Shaping a minibinder against a Pedobacter penicillinase repressor

A tyrosine stood between two kinds of surface on the penicillinase repressor of Pedobacter sp. BMA: a charge-rich N-terminal region and a helix lined with leucine, valine and isoleucine. A 90-residue minibinder was modelled against this site. All structures and binding effects described here were computed, and none was measured.

Target: MLKNKFNRIEMQILEALWIQENLLSRDILENVNSSKIAYSTLSMSLRLLENKGFISHRKVNNAFHYYAILKKEDYLVSLIKGILDGHFSSNQDELINYIH

Starting binder: MKDKLNVSEDERLDALAELEEFRESGSGEMTPEIEEALVLVLMSFLNITREEFEAAFEKYKAENPDGSKSLLDFARVILREAERRHAERQ

This is the structural model for those sequences.
Amino acid sequence: MLKNKFNRIEMQILEALWIQENLLSRDILENVNSSKIAYSTLSMSLRLLENKGFISHRKVNNAFHYYAILKKEDYLVSLIKGILDGHFSSNQDELINYIH
Amino acid sequence: MKDKLNVSEDERLDALAELEEFRESGSGEMTPEIEEALVLVLMSFLNITREEFEAAFEKYKAENPDGSKSLLDFARVILREAERRHAERQ
């Protein structure tokens, strides 16, 4: 089960890579430009996501191209499932036990 | 949160952040804001419009008159169907 909480920049990076695989860091920066972050902040976020195993890169024509390891479907399923597992309102037997 | 949602990037990211916080709380209340965030994420997961989502939810409620009709119960059904279809593709 995925337990990680992503900050805004991390989520913007993931969304960019879910839309378009194999992006250069400068292309990712343009996609997160609404947050007006420095390149060094982006580089740190990329390293953290890669260290956690959520993205990776490959070298193509002497440049690093990033891609997502964590897929959008898997993230959304894990998020929704985590919410459902933590809340018991839909189970009649559990509701009866809760009242008692 | 894709092309069919007609919501801003800020609204999508806020919805995800609210749901992540709700998940981590484990015991938080289902507020109208959390319900809206869940609707947006489910619409994104299904890649459908709000009109299509509302119609599906109404159909679900009509087909389950004796059961719970909450958004969480509908979300559980959506996930079970998604897992079933994934298994069929494997």

Binder helix 1 crossed the charged region and hydrogen-bonded to that tyrosine, Y75, while helices 2 and 4 met the hydrophobic helix. Each round made swaps in the baseline, the best binder up to that point.

Round 1, E9S+L16F, was predicted to be neutral. In helix 1, serine gave up hydrogen bonds to target Q12 and S34, while phenylalanine kept the contact with target M11 and added Y75 and L76. The wider packing brought no net gain.

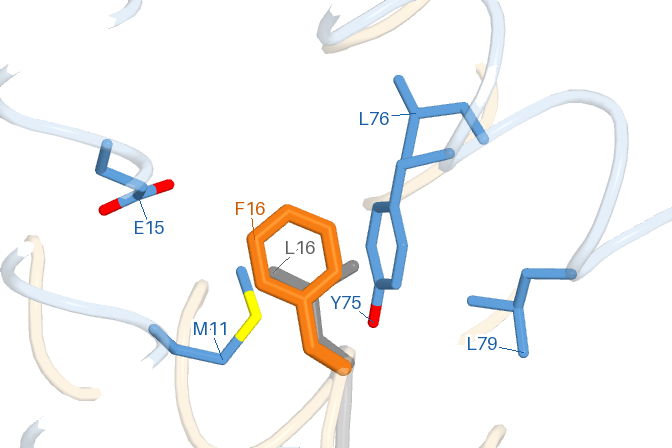
L16F near target M11, Y75 and L76, with the old side chain gray, the new one orange and target residues blue. The close-ups each come from a single predicted structure, whose polar contacts are dashed; the text counts only contacts that most of the models share.

In round 2, E9P left predicted affinity about the same. Proline lost those same hydrogen bonds, but also removed a negative charge near target E15. Either the effects cancelled or position 9 contributed little.

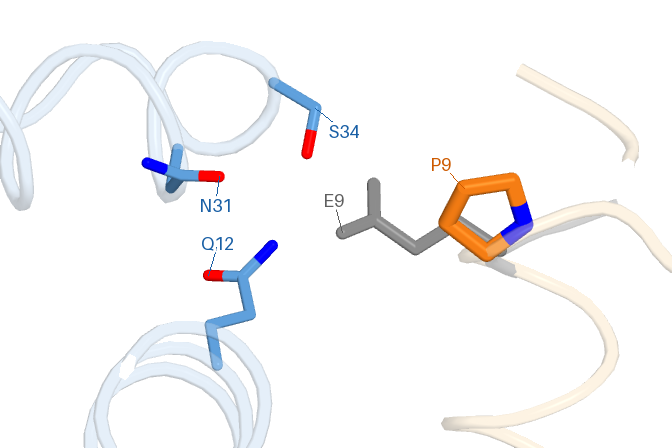
E9P beside target Q12, N31 and S34.

Round 3, L16I+E21R+L72M, ranked level with the baseline. Isoleucine touched target Y75 as well as M11, and methionine in helix 4 still lay against target L84. The salt bridge from position 21 to target K5 disappeared, suggesting it was dispensable.

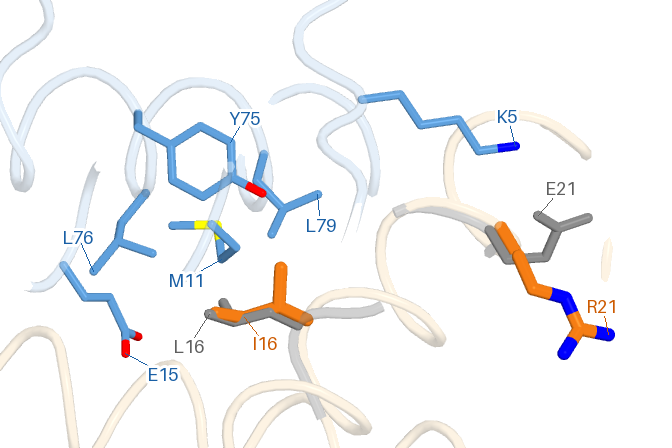
L16I and E21R with target K5, M11 and Y75.

E9Q+E21K+E83R made no clear difference to the prediction in round 4. Glutamine kept the hydrogen bond to target Q12, and position 83 still only grazed target K81. Lysine made no lasting contact, but binder E24 took over the salt bridge to target K5.

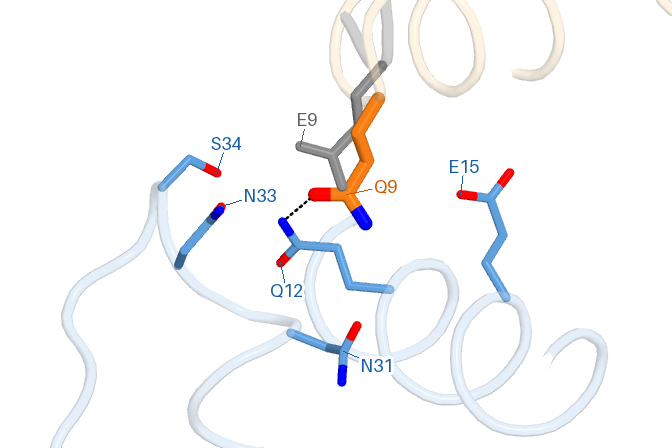
E9Q among target Q12, E15 and S34.

Round 5, E20Q+R23S, was also predicted to be neutral. Glutamine preserved helix 1's hydrogen bonds to target Y75 and the F6 backbone, so these apparently needed no charge. Serine lost arginine's reach to the target's N-terminal loop but hydrogen-bonded to the backbone of target I83.

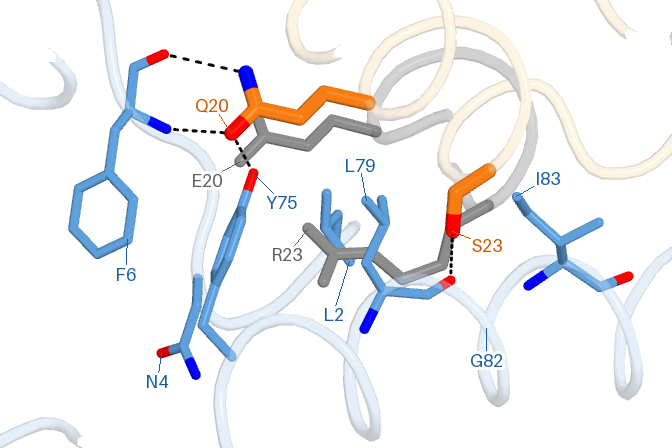
E20Q and R23S with target F6, Y75 and I83.

In round 6, L79M came out ahead in the prediction and became the baseline. In helix 4, leucine had touched target V77, I80 and K81, whereas methionine kept only V77 and I80. Its flexible chain may have fitted that hydrophobic surface better, but the contacts did not explain the gain.

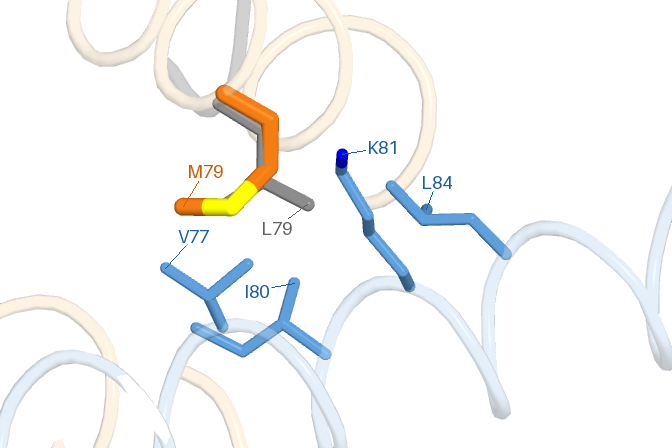
Binder L79M against target V77, I80 and K81.

Round 7, L16A+L19F+E83K, ranked far lower, and the binder could not be placed reliably. The leucines had covered target M11, L79 and I83, and E83 had paired with target K81. Lost packing, a crowded ring or charge repulsion could each have contributed.

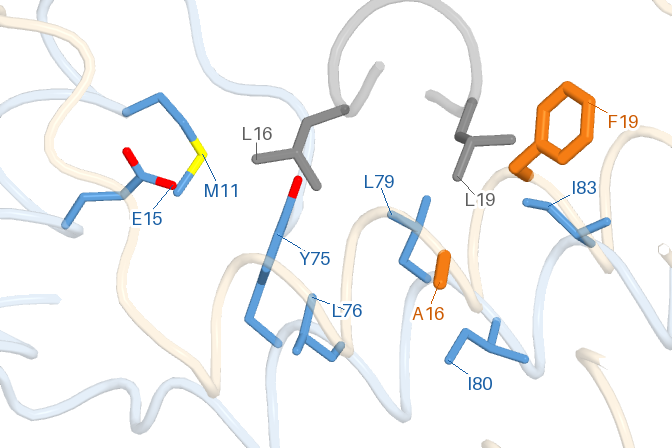
L16A and L19F overlaid on the earlier pose, near target M11, L79 and I83.

E9Q alone, in round 8, left predicted affinity essentially unchanged. Glutamate had bonded to target S34 while lying near the like-charged E15, and glutamine bonded to E15 instead. That repulsion therefore seemed a minor burden.

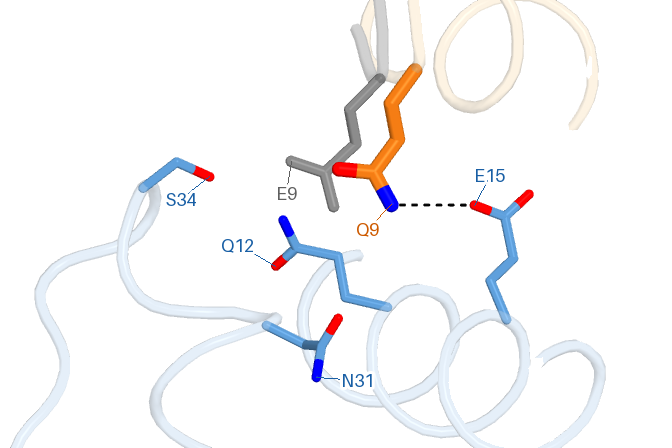
E9Q near target E15 and S34.

Round 9, F22S, tied with the baseline in the prediction. Serine surrendered most of the ring's packing against target I83 and H87, while binder R23 regained a hydrogen bond to the target L2 backbone. The ring appeared to be optional.

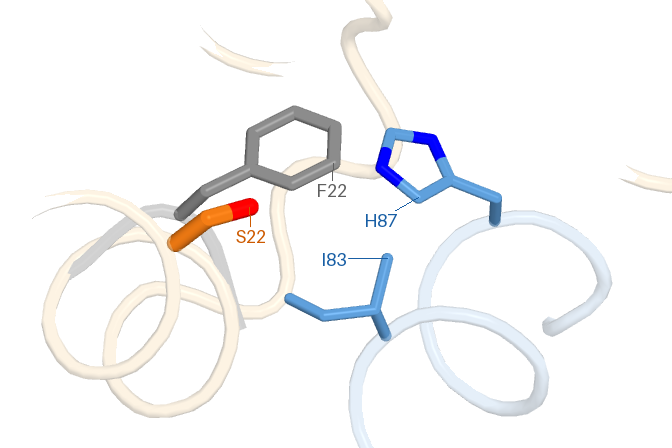
F22S beside target I83 and H87.

With E24P in round 10, predicted affinity decreased sharply. Neither residue held a steady target contact, although hydrogen bonds to target S34 and L84 vanished elsewhere. Proline lacks the backbone amide hydrogen that helices use, so it may have distorted helix 1.

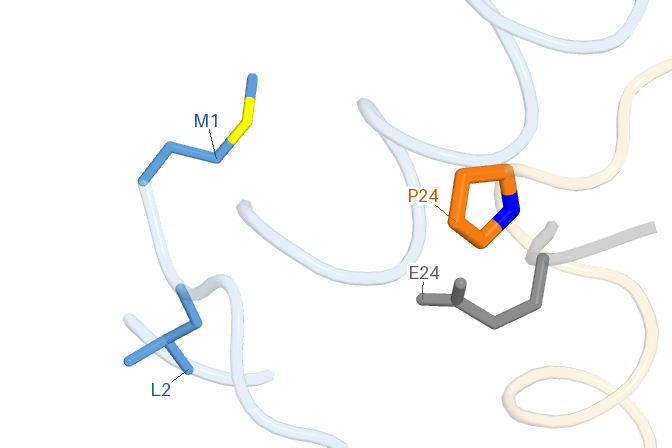
E24P near target M1 and L2.

Round 11, L16R+A17L, was expected to give a stronger binder, and both swaps were carried forward. Leucine 16 had touched only target M11, but arginine stretched across M11, Y75 and L79 and formed a salt bridge with E15, despite the target's positive K72 nearby. Its hydrocarbon stem and charged tip plausibly suited this mixed surface. Leucine 17 reached target N7 and R8, where alanine had made no steady contact, so either swap could have supplied the gain.

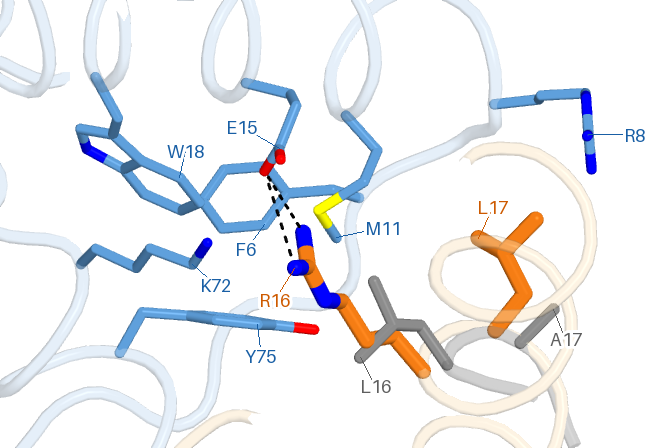
L16R and A17L with target R8, M11, E15 and Y75.

F22Q was predicted to be neutral in round 12. Glutamine maintained the packing against target I83 and H87 and added a hydrogen bond to H87, again suggesting a permissive position.

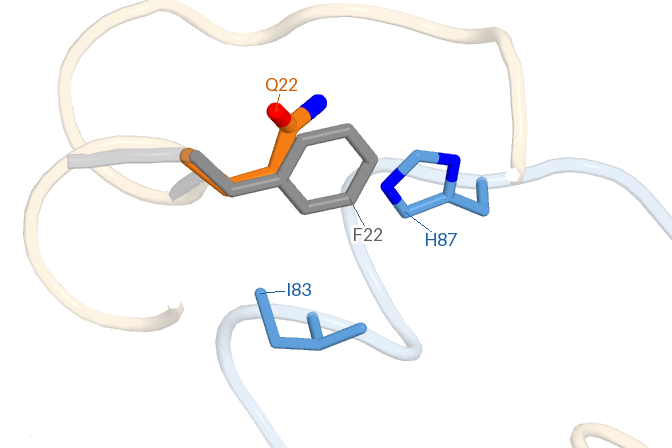
F22Q beside target I83 and H87.

Round 13, L38M+F45Y, ranked alongside the baseline. In helix 2, methionine newly reached target I80 and I83, while tyrosine kept target L76 and V77 but traded I80 for E73. Binder R76 lost its hold on target L84, perhaps offsetting any gain.

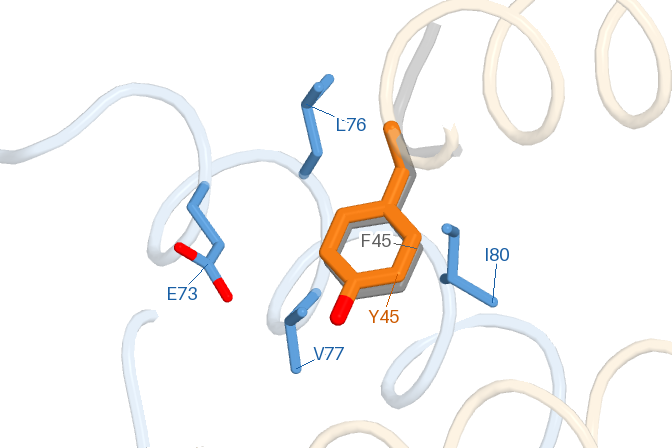
F45Y among target E73, L76, V77 and I80.

In round 14, L19K+L72E+M79L was predicted to be strongly deleterious, and no trustworthy pose emerged. Charges replaced leucines that had rested on target L79, L84, H87 and F88, and the round 6 swap was undone. Burying unpaired charges is costly, which made them the likelier culprits, though neither was tested alone.

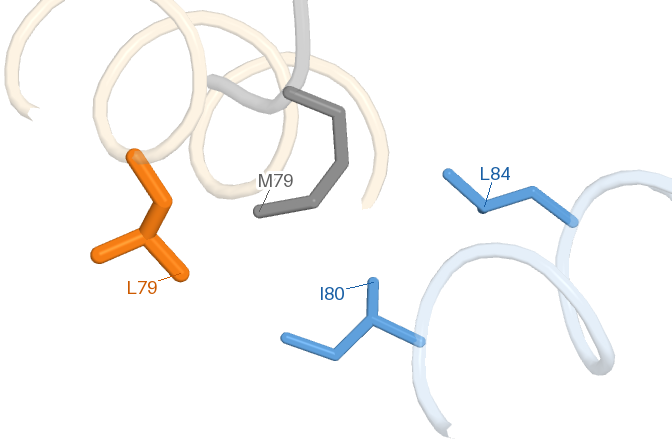
M79L overlaid on the earlier pose, near target I80 and L84.

With L13V+E20Q+R23I in round 15, predicted affinity increased, giving a new baseline. Valine kept target M11 and Q12 and added R8, while glutamine retained glutamate's hydrogen bonds. Isoleucine gave up arginine's bond to the target N4 backbone but gained hydrophobic contact with target L2 and L79. Binder E24 also paired with target K5. Since E20Q had been neutral beside R23S, isoleucine's packing was a plausible contributor, but no swap was isolated.

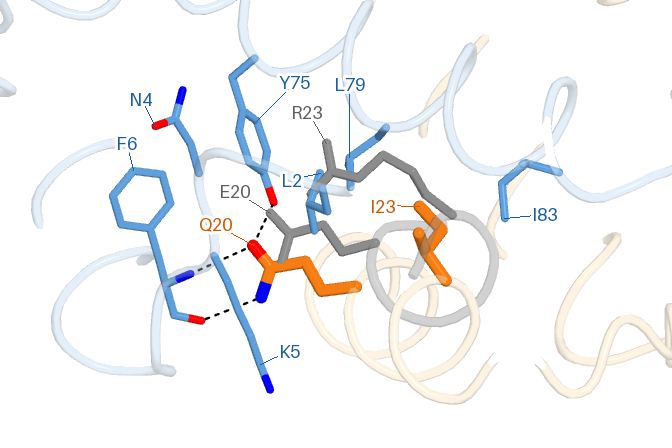
E20Q and R23I with target L2, F6, Y75 and L79.

Round 16, F22Q+D73G, scarcely moved the prediction. Glutamine kept target I83 but lost H87, and glycine in helix 4 removed only a glancing contact with target N91.

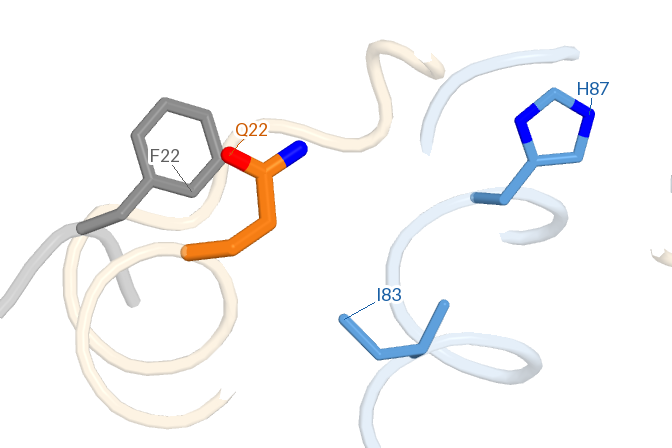
F22Q near target I83 and H87.

Round 17, R16L+L17A+Q20E, came out far behind in the prediction. Position 16 lost its salt bridge to target E15 and its packing against target L79, and position 17 lost target R8. Position 20 kept all its contacts, which pointed to the reversal of round 11 as the probable cause.

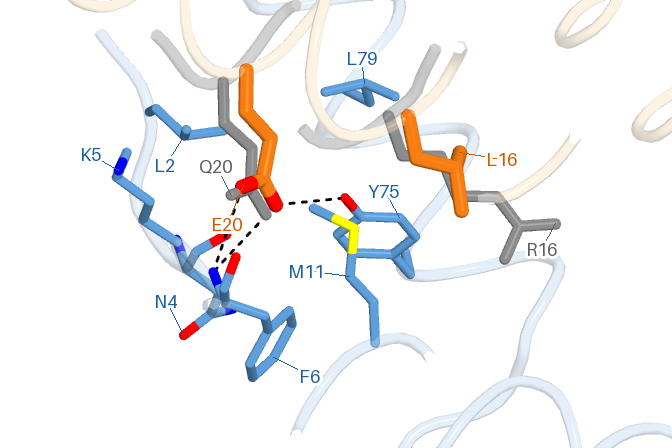
R16L and Q20E with target F6, M11, Y75 and L79.

The best design was thus the one from round 15, carrying L13V+L16R+A17L+E20Q+R23I+L79M. It ranked far higher than the starting binder, and its interface was predicted with confidence.

Final binder: MKDKLNVSEDERVDARLELQEFIESGSGEMTPEIEEALVLVLMSFLNITREEFEAAFEKYKAENPDGSKSLLDFARVIMREAERRHAERQ

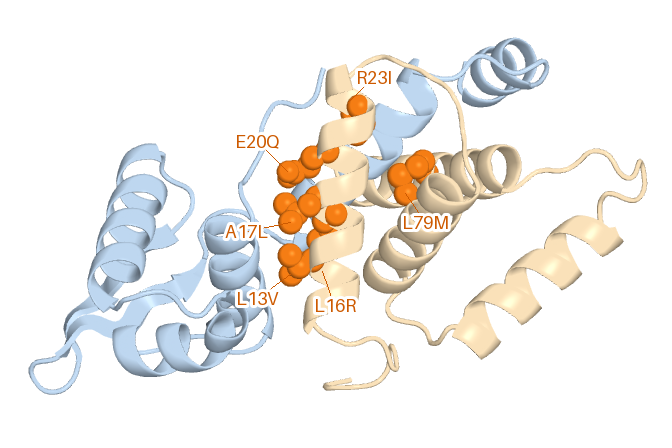
The final complex, with the target pale blue, the binder pale orange and side chains that differ from the start as orange spheres.

Overall, the predictions favored a helix 1 that matched the target's mixed chemistry. Arginine at binder position 16 spanned target M11, E15 and Y75, accompanied by leucine at 17 against target R8. Glutamine or glutamate at 20 hydrogen-bonded to target F6 and Y75, and the best design placed branched hydrophobic residues at 13 and 23. Against the target's hydrophobic L76 to L84 stretch, the predictions favored methionine at binder position 79, alongside leucine at 19, an aromatic ring at 45 and leucine or methionine at 72.

Binder positions 9, 21 and 22 tolerated varied side chains without predicted benefit. The predictions argued against proline at 24 and, less certainly because the swaps came in groups, against shortening 16 and 17, placing a bulky ring at 19, or putting charge at 19 or 72.